The target was a DUF3081 domain-containing protein from Colwelliaceae, possibly a single domain of it: MQNSFDLKTCLMAYNKIIDYGEKDGEVYRLNGFSAWSDFDGYHCFIQYRTVLLTLMFHGKYALDYELKDDLTQFEKHLVKFVSH

The starting binder was a nanobody, numbered sequentially rather than by an antibody scheme: QVQLQESGGGLVQAGGSLTLSCAVSGLTFSDYDMGWFRQAPGKEREFVAAIIVIFRGSYYTDSVKGRFTISRDNAKNTVFLQMNSLKPEDTAVYYCAALDLYDGFGSLDPEDYNYWGQGTQVTVSS

Backbone model:
């Protein structure tokens, strides 16, 4: 069975970016990651290069990426990012 | 061990107000979504209000928006539900619940919540 995308790592990353990142308008930036939320407060976003992760209610998420390799690199950098 | 204990229920006239409290031990609020749920006789437990950590906000079922307010006091380890403009339809047992952020997040489904209090009865008379 193929593993799902690791949402726990994404949640840790989002919180780290918001807690320690530099705020530029409504966007927080740290180590090449960007994070923000929408005005209505129902979506949270993490972006790395061309990969966009949207976190939604009920533990749901959406990924927008151009190439599968970009997603693989996103996941790899995300894991390293939360380990520090 | 996580423990939740509700209090503040009772009998109130329609249009009245009540404040429910949930005493919490064995958890750190920054790691848990906190919710209030209710169960009317003959019905399933339903979502009322929640503080969702990752979305950094408070969320409400449509029928209570503008009337109910969820809040928490980290120093007292207590979650509150302020209920104003109460209606007979609000009559139910009210439960406090907690969901470990890393087991799930942003859930409004009672089946996803890990820890529950024993409930407090709210009865709203006409």
């Amino acid at each position: 069975m193929q593993n799902s995308f690791d949402l726990k790592t994404c949640l840790m990353a989002y919180n780290k970016i918001i807690d320690y990142g530099e705020k530029d308008g409504e966007v927080y930036r740290l180590n090449g990651f960007s994070a923000w939320s929408d005005f209505d407060g129902y979506h949270c976003f993490i972006q790395y290069r061309t990969v966009l992760l949207t976190l939604m209610f009920h533990g749901k998420y959406a990924l927008d990426y151009e190439l599968k390799d970009d997603l693989t690199q996103f996941e790899k950098h995300l894991v390293k990012f939360v380990s520090h | 061990q996580v423990q939740l204990q509700e209090s503040g229920g009772g009998l109130v006239q329609a249009g009245g107000s009540l404040t429910l409290s949930c005493a919490v031990s064995g958890l750190t609020f920054s790691d848990y979504d906190m919710g209030w749920f209710r169960q009317a006789p003959g019905k399933e437990r339903e979502f009322v209000a929640a503080i969702i950590v990752i979305f950094r906000g408070s969320y409400y079922t449509d029928s209570v928006k503008g009337r109910f307010t969820i809040s928490r006091d980290n120093a007292k380890n207590t979650v509150f539900l302020q209920m104003n403009s109460l209606k007979p339809e609000d009559t139910a047992v009210y439960y406090c619940a907690a969901l470990d952020l890393y087991d799930g997040f942003g859930s409004l489904d009672p089946e996803d919540y890990n820890y529950w209090g024993q409930g407090t009865q709210v009865t709203v008379s006409s």

The site combined a helical surface of the target, including L11, Y14 and N15, with strands bearing Y42, C44 and F57 and a loop at H58 and G59. From the binder's CDR2, I54 and R56 met the helical surface, while F55 and Y59 lay against the strands. CDR3 reached from target K8 and L11 across to the loop. Nothing was measured experimentally, and all structures and outcomes here were computed. Each mutant was compared with its parent, the best design up to that point.

The binder mutant L101->M/G104->S/F105->L was predicted to be advantageous and became the parent. F105 had lain against target L7, L11, L55 and G59. The smaller leucine gave up L7 and G59, including a backbone hydrogen bond, but reached C44, M56 and F57, suggesting a better fit against the strands. M101 held target L11 more loosely than leucine had, and S104 made glancing contacts where glycine had made no steady ones. No single mutation could be credited.

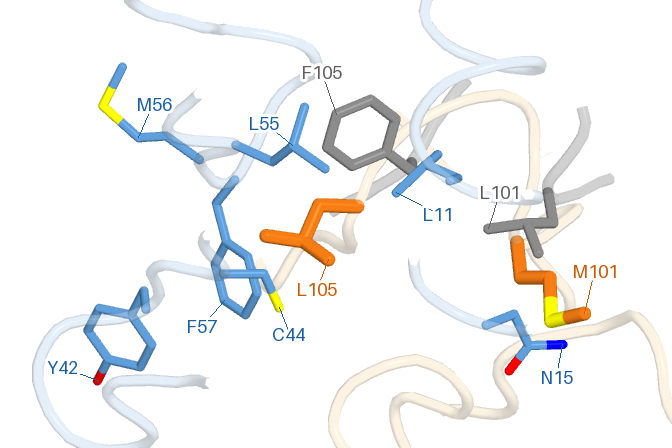
F105->L and L101->M are shown with old side chains in gray, new ones in orange, and target residues, including L11, C44 and F57, in blue. Each close-up shows one of several predicted models, with close polar atoms joined by dashes; the description keeps to bonds found in a majority of the models.

I52->M was predicted to be severely damaging. Isoleucine had only grazed target F57, yet the mutant could not be placed reliably. So slight a contact did not explain the loss, although the branched side chain may have supported the shape of CDR2.

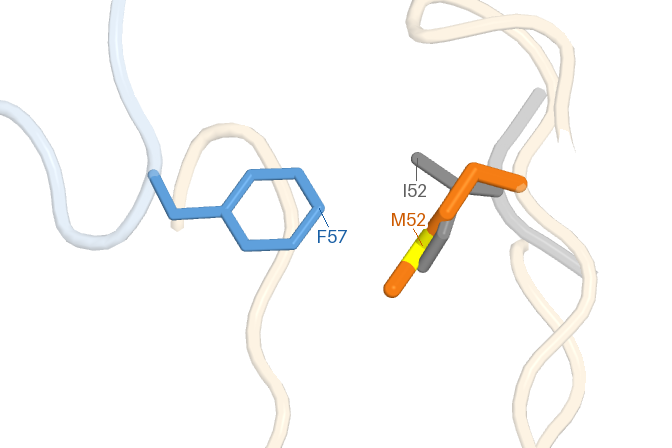
I52->M is shown beside target F57.

For Y102->F/D103->P/G106->V, the predicted effect was highly damaging, with no dependable binding geometry. Y102 had covered target K8, L11 and M12, D103 had brushed L7, and G106 had shared a backbone hydrogen bond with H58. Proline and valine both restrict the backbone and may have distorted CDR3.

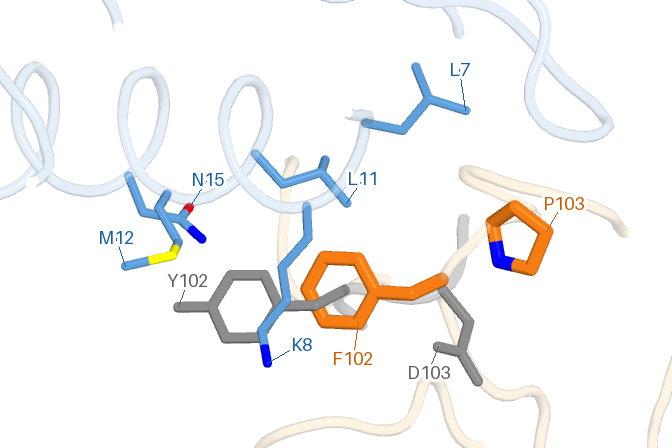
Y102->F and D103->P are shown near target L7, K8, L11 and M12.

I54->V/M101->P/L105->F was predicted to be strongly damaging. Valine preserved the packing against target L11 and Y14, and proline still skimmed L11. Phenylalanine, however, turned back toward L7 and G59 at the expense of C44 and F57. Binder F55 also lost target S37 and F39, and binder Y102 lost M12, so the disturbance spread beyond the mutated positions.

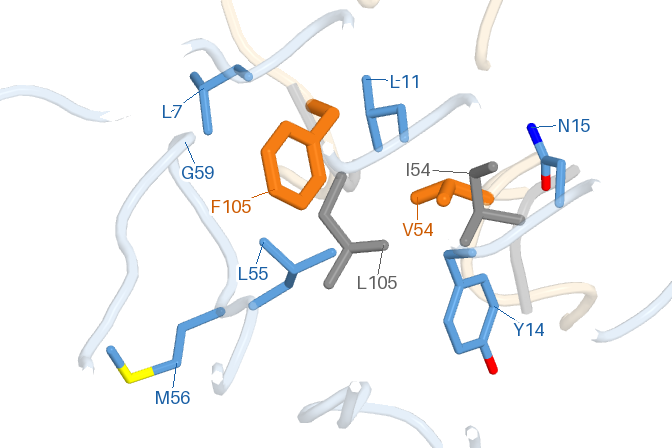
L105->F and I54->V are shown with target L7, L11, Y14 and G59.

The pair R56->Y/Y59->F was very damaging in the prediction and left the complex uncertain. R56 had formed a salt bridge with target D19 and a hydrogen bond to N15, while Y59 had bonded to the backbone of F39. Removing the charge, the hydroxyl or both probably deprived CDR2 of polar anchoring.

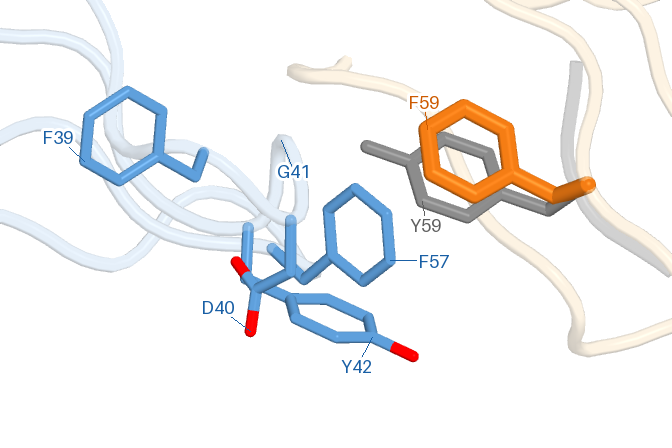
Y59->F is shown among target F39, Y42 and F57.

S58->T/L105->F was predicted to be damaging. Threonine lost the light touch of serine on target F39. Phenylalanine again failed to reach target C44 and F57, and binder F55 again left S37, a recurrence that cast suspicion on position 105.

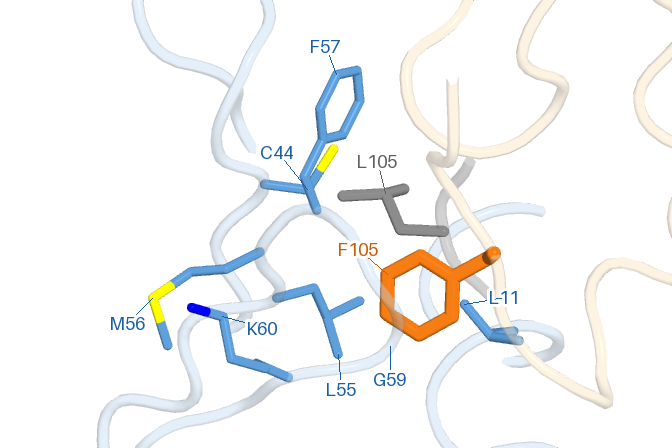
L105->F is shown with target L11, C44, F57 and G59.

With M101->I/L105->W, the predicted outcome was severely damaging. Position 101 remained marginal, while tryptophan lay toward target L7, C10 and G59, away from C44, M56 and F57. Binder Y59 lost its hydrogen bond to target F39. The indole may have been too large for the space leucine had occupied.

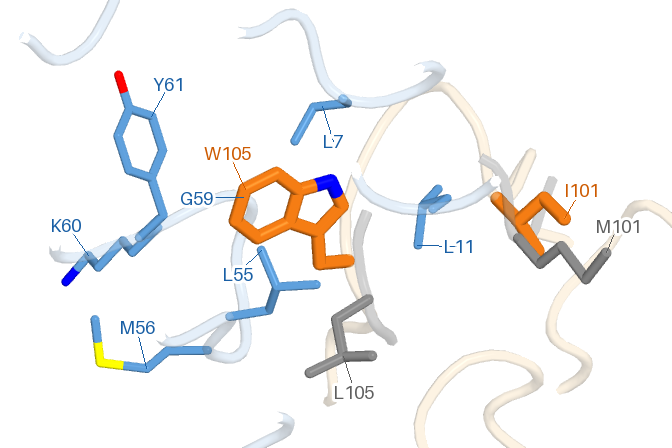
L105->W and M101->I are shown near target L7, L11, L55 and G59.

M101->H was predicted to be damaging. Histidine packed against target L11 and hydrogen-bonded to N15, both of which methionine had merely brushed. Other packing appeared elsewhere, although binder Y59 lost target F57. The contacts did not readily explain the result, and a richer set of them was no guarantee of a better design.

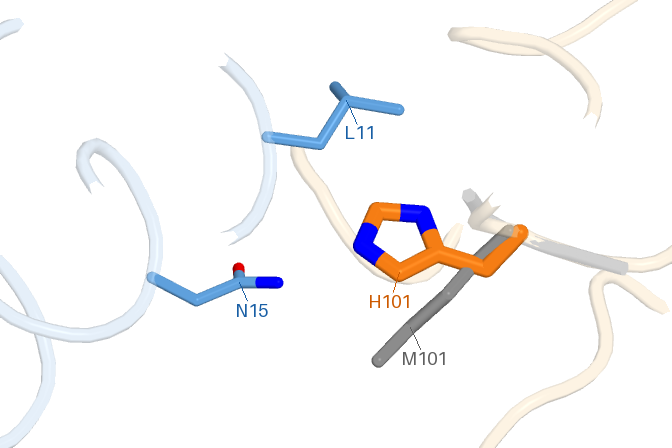
M101->H is shown beside target L11 and N15.

Y102->W/S107->D/D109->E was computed to be highly damaging, and no trustworthy complex emerged. Y102 had rested on target K8, L11 and M12, whereas S107 and D109 had scarcely met H58. Extra bulk against the helix or added negative charge near the loop could have been responsible.

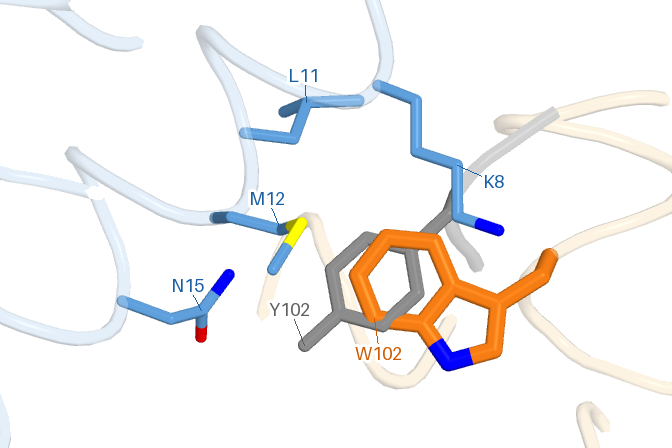
Y102->W is shown against target K8, L11, M12 and N15.

The single mutation L108->F was predicted to be advantageous and was carried forward. Leucine had packed only against target F57. Phenylalanine contacted both Y42 and F57, and its backbone hydrogen-bonded to H58. Nearby, binder S104 gained a hydrogen bond to the H58 backbone, and L105 exchanged target L55 for H43. The broader ring probably suited the aromatic patch and helped to settle CDR3.

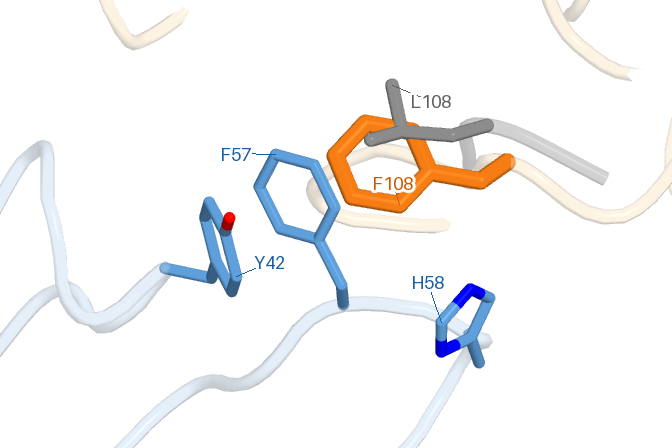
L108->F is shown with target Y42, F57 and H58.

In this new parent, I52->V/M101->Y/G106->T was predicted to be strongly damaging, and the binder's position became uncertain. I52 and M101 had made only faint contacts, whereas G106 had bonded to the backbone of target H58. Threonine may have disfavored a conformation open to glycine, but positions 52 and 101 had each been sensitive on their own.

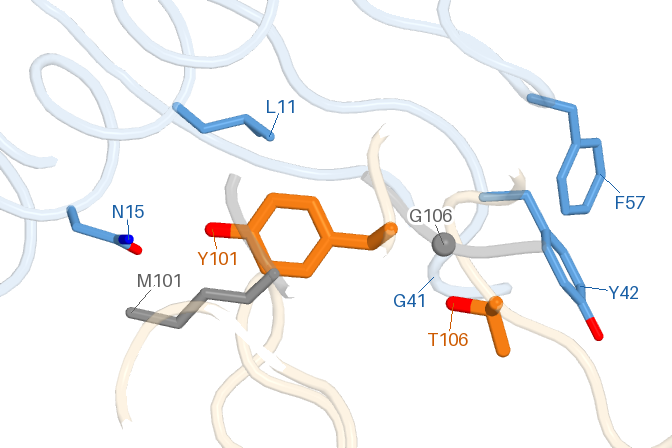
G106->T and M101->Y are shown near target L11, N15, Y42 and F57.

L105->I was predicted to be severely damaging. Isoleucine kept target L11 and M56 but traded H43, C44 and F57 for L7 and L55, while binder F55 lost S37, D38 and F39. This mutant isolated position 105. Because the two side chains are hydrophobic isomers, shape was the likely cause: branching next to the backbone may have kept isoleucine from seating against the strands.

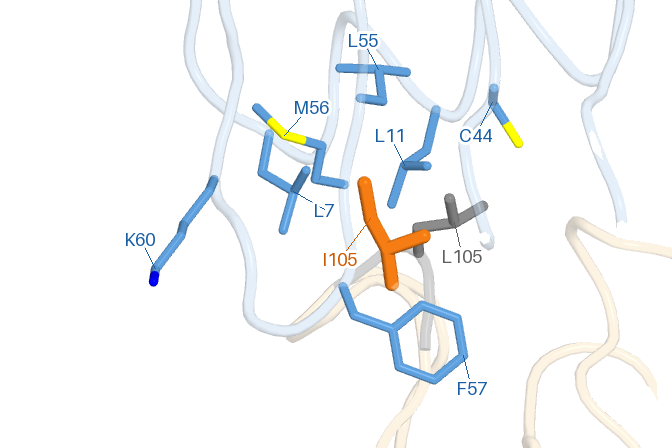
L105->I is shown with target L7, L11, C44 and F57.

The prediction for G57->R/F108->L was very damaging, with no reliable arrangement of the two chains. The reversion removed the ring that had spanned target Y42 and F57. Earlier parents had formed a modelled complex with L108, however, so the arginine probably contributed, perhaps by crowding a spot where glycine had just reached target F39.

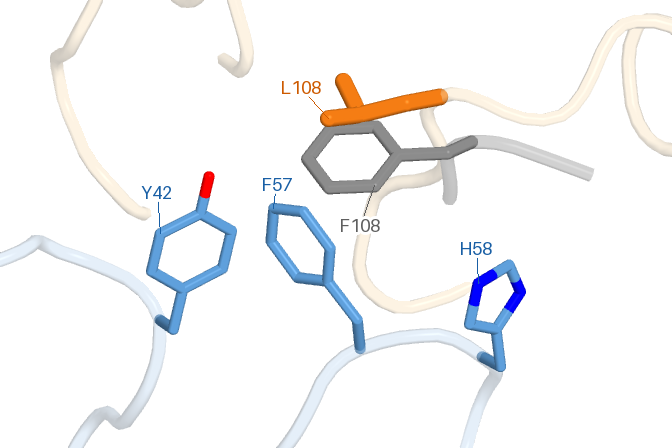
F108->L is shown beside target Y42, F57 and H58.

L105->S/G106->E/S107->T was predicted to be highly damaging and could not be positioned with confidence. Serine lacked the hydrophobic bulk that L105 had placed between target L11 and the strands, and glutamate replaced the glycine bonded to H58. Either change seemed a likelier cause than the loss of S107, which had only skirted target F57 and H58.

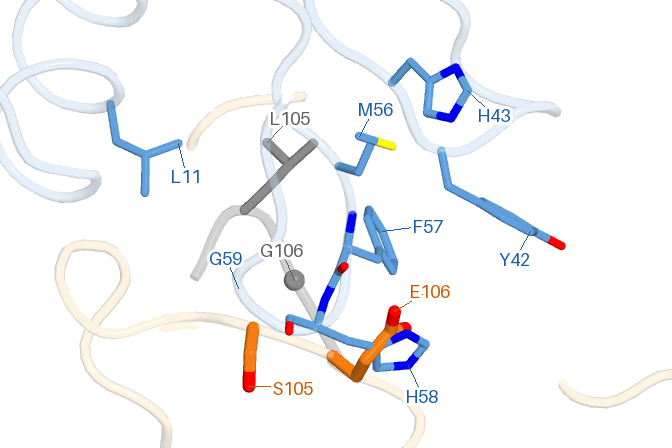
L105->S and G106->E, laid onto the parent's pose, are shown near target L11, M56, F57 and H58.

L105->W/F108->I was strongly damaging in the computed comparison. Tryptophan hydrogen-bonded to the target backbone at M56, H58 and G59 but abandoned H43, C44 and F57. Isoleucine lost target Y42 and the hydrogen bond to H58, retaining only weak contacts, and binder F55 shifted away from S37, D38 and F39. The new hydrogen bonds apparently could not repay the lost packing.

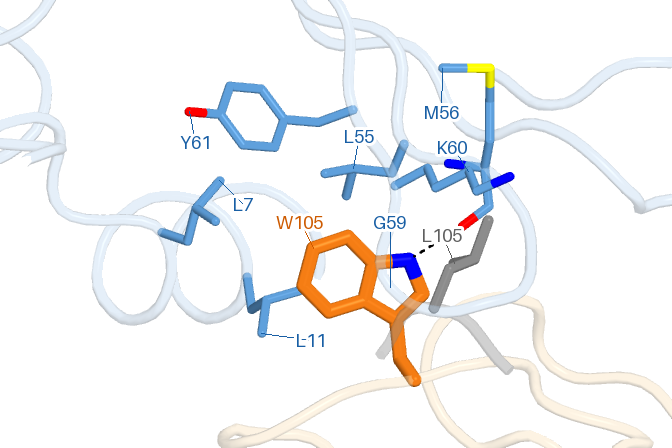
L105->W is shown near target L7, L11, M56 and G59, with the parent laid onto the mutant's pose.

F55->Q/E111->G was predicted to be strongly advantageous and replaced the parent. F55 had spread across target S37, D38, F39, Y42, H43, C44 and F57. Glutamine kept only the packing against F39 and C44 but hydrogen-bonded to S37, and binder L105 regained target L55. A slimmer, polar side chain may have suited this partly polar surface better than a ring. Position 111 had no steady target contact before or after, which pointed to Q55, although an effect of glycine on CDR3 could not be excluded.

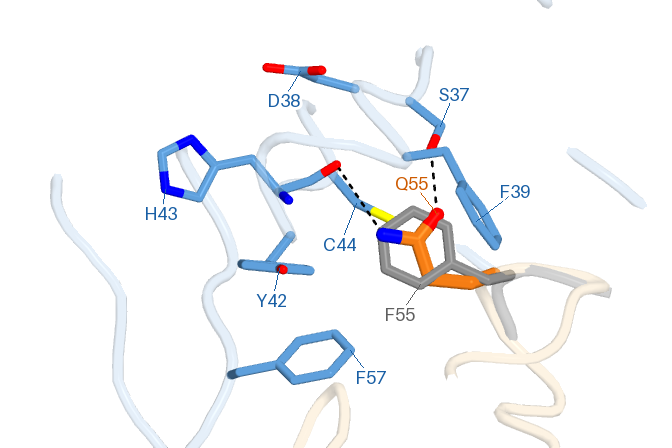
F55->Q is shown among target S37, D38, F39 and C44.

This mutant was the best design overall. It carried F55->Q/L101->M/G104->S/F105->L/L108->F/E111->G, had a confidently modelled interface and was predicted to be far better than the starting nanobody.

Its sequence was: QVQLQESGGGLVQAGGSLTLSCAVSGLTFSDYDMGWFRQAPGKEREFVAAIIVIQRGSYYTDSVKGRFTISRDNAKNTVFLQMNSLKPEDTAVYYCAALDMYDSLGSFDPGDYNYWGQGTQVTVSS

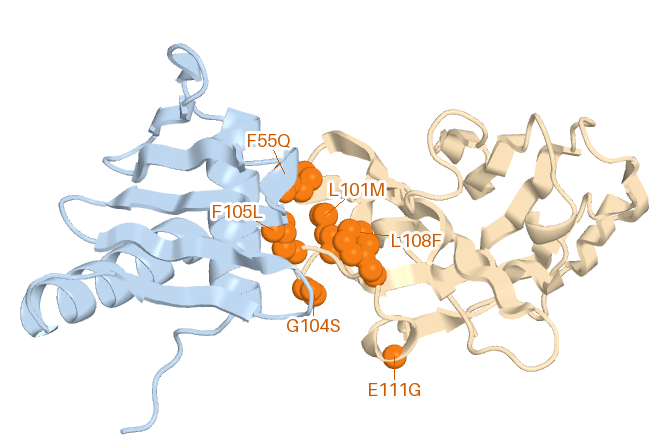
The final complex is shown with the target in pale blue, the binder in pale orange and the side chains that differ from the start as orange spheres.

The predictions favored a binder with a closely fitted hydrophobic center. Leucine at 105 bridged target L11 and the strand residues C44 and F57, and phenylalanine at 108 covered Y42 and F57, while binder I54 and Y102 packed against the helix. Around them, the favored design supplied polar partners: Q55 for target S37, R56 for N15 and D19, Y59 for the F39 backbone, and S104 and G106 for the backbone of the loop at H58. The predictions disfavored isoleucine at 105, methionine at 52 and histidine at 101, each tested alone. Less directly, because other mutations accompanied them, they also argued against aromatic residues or serine at 105, against replacing G106 or Y102, and against stripping the polar groups from R56 and Y59.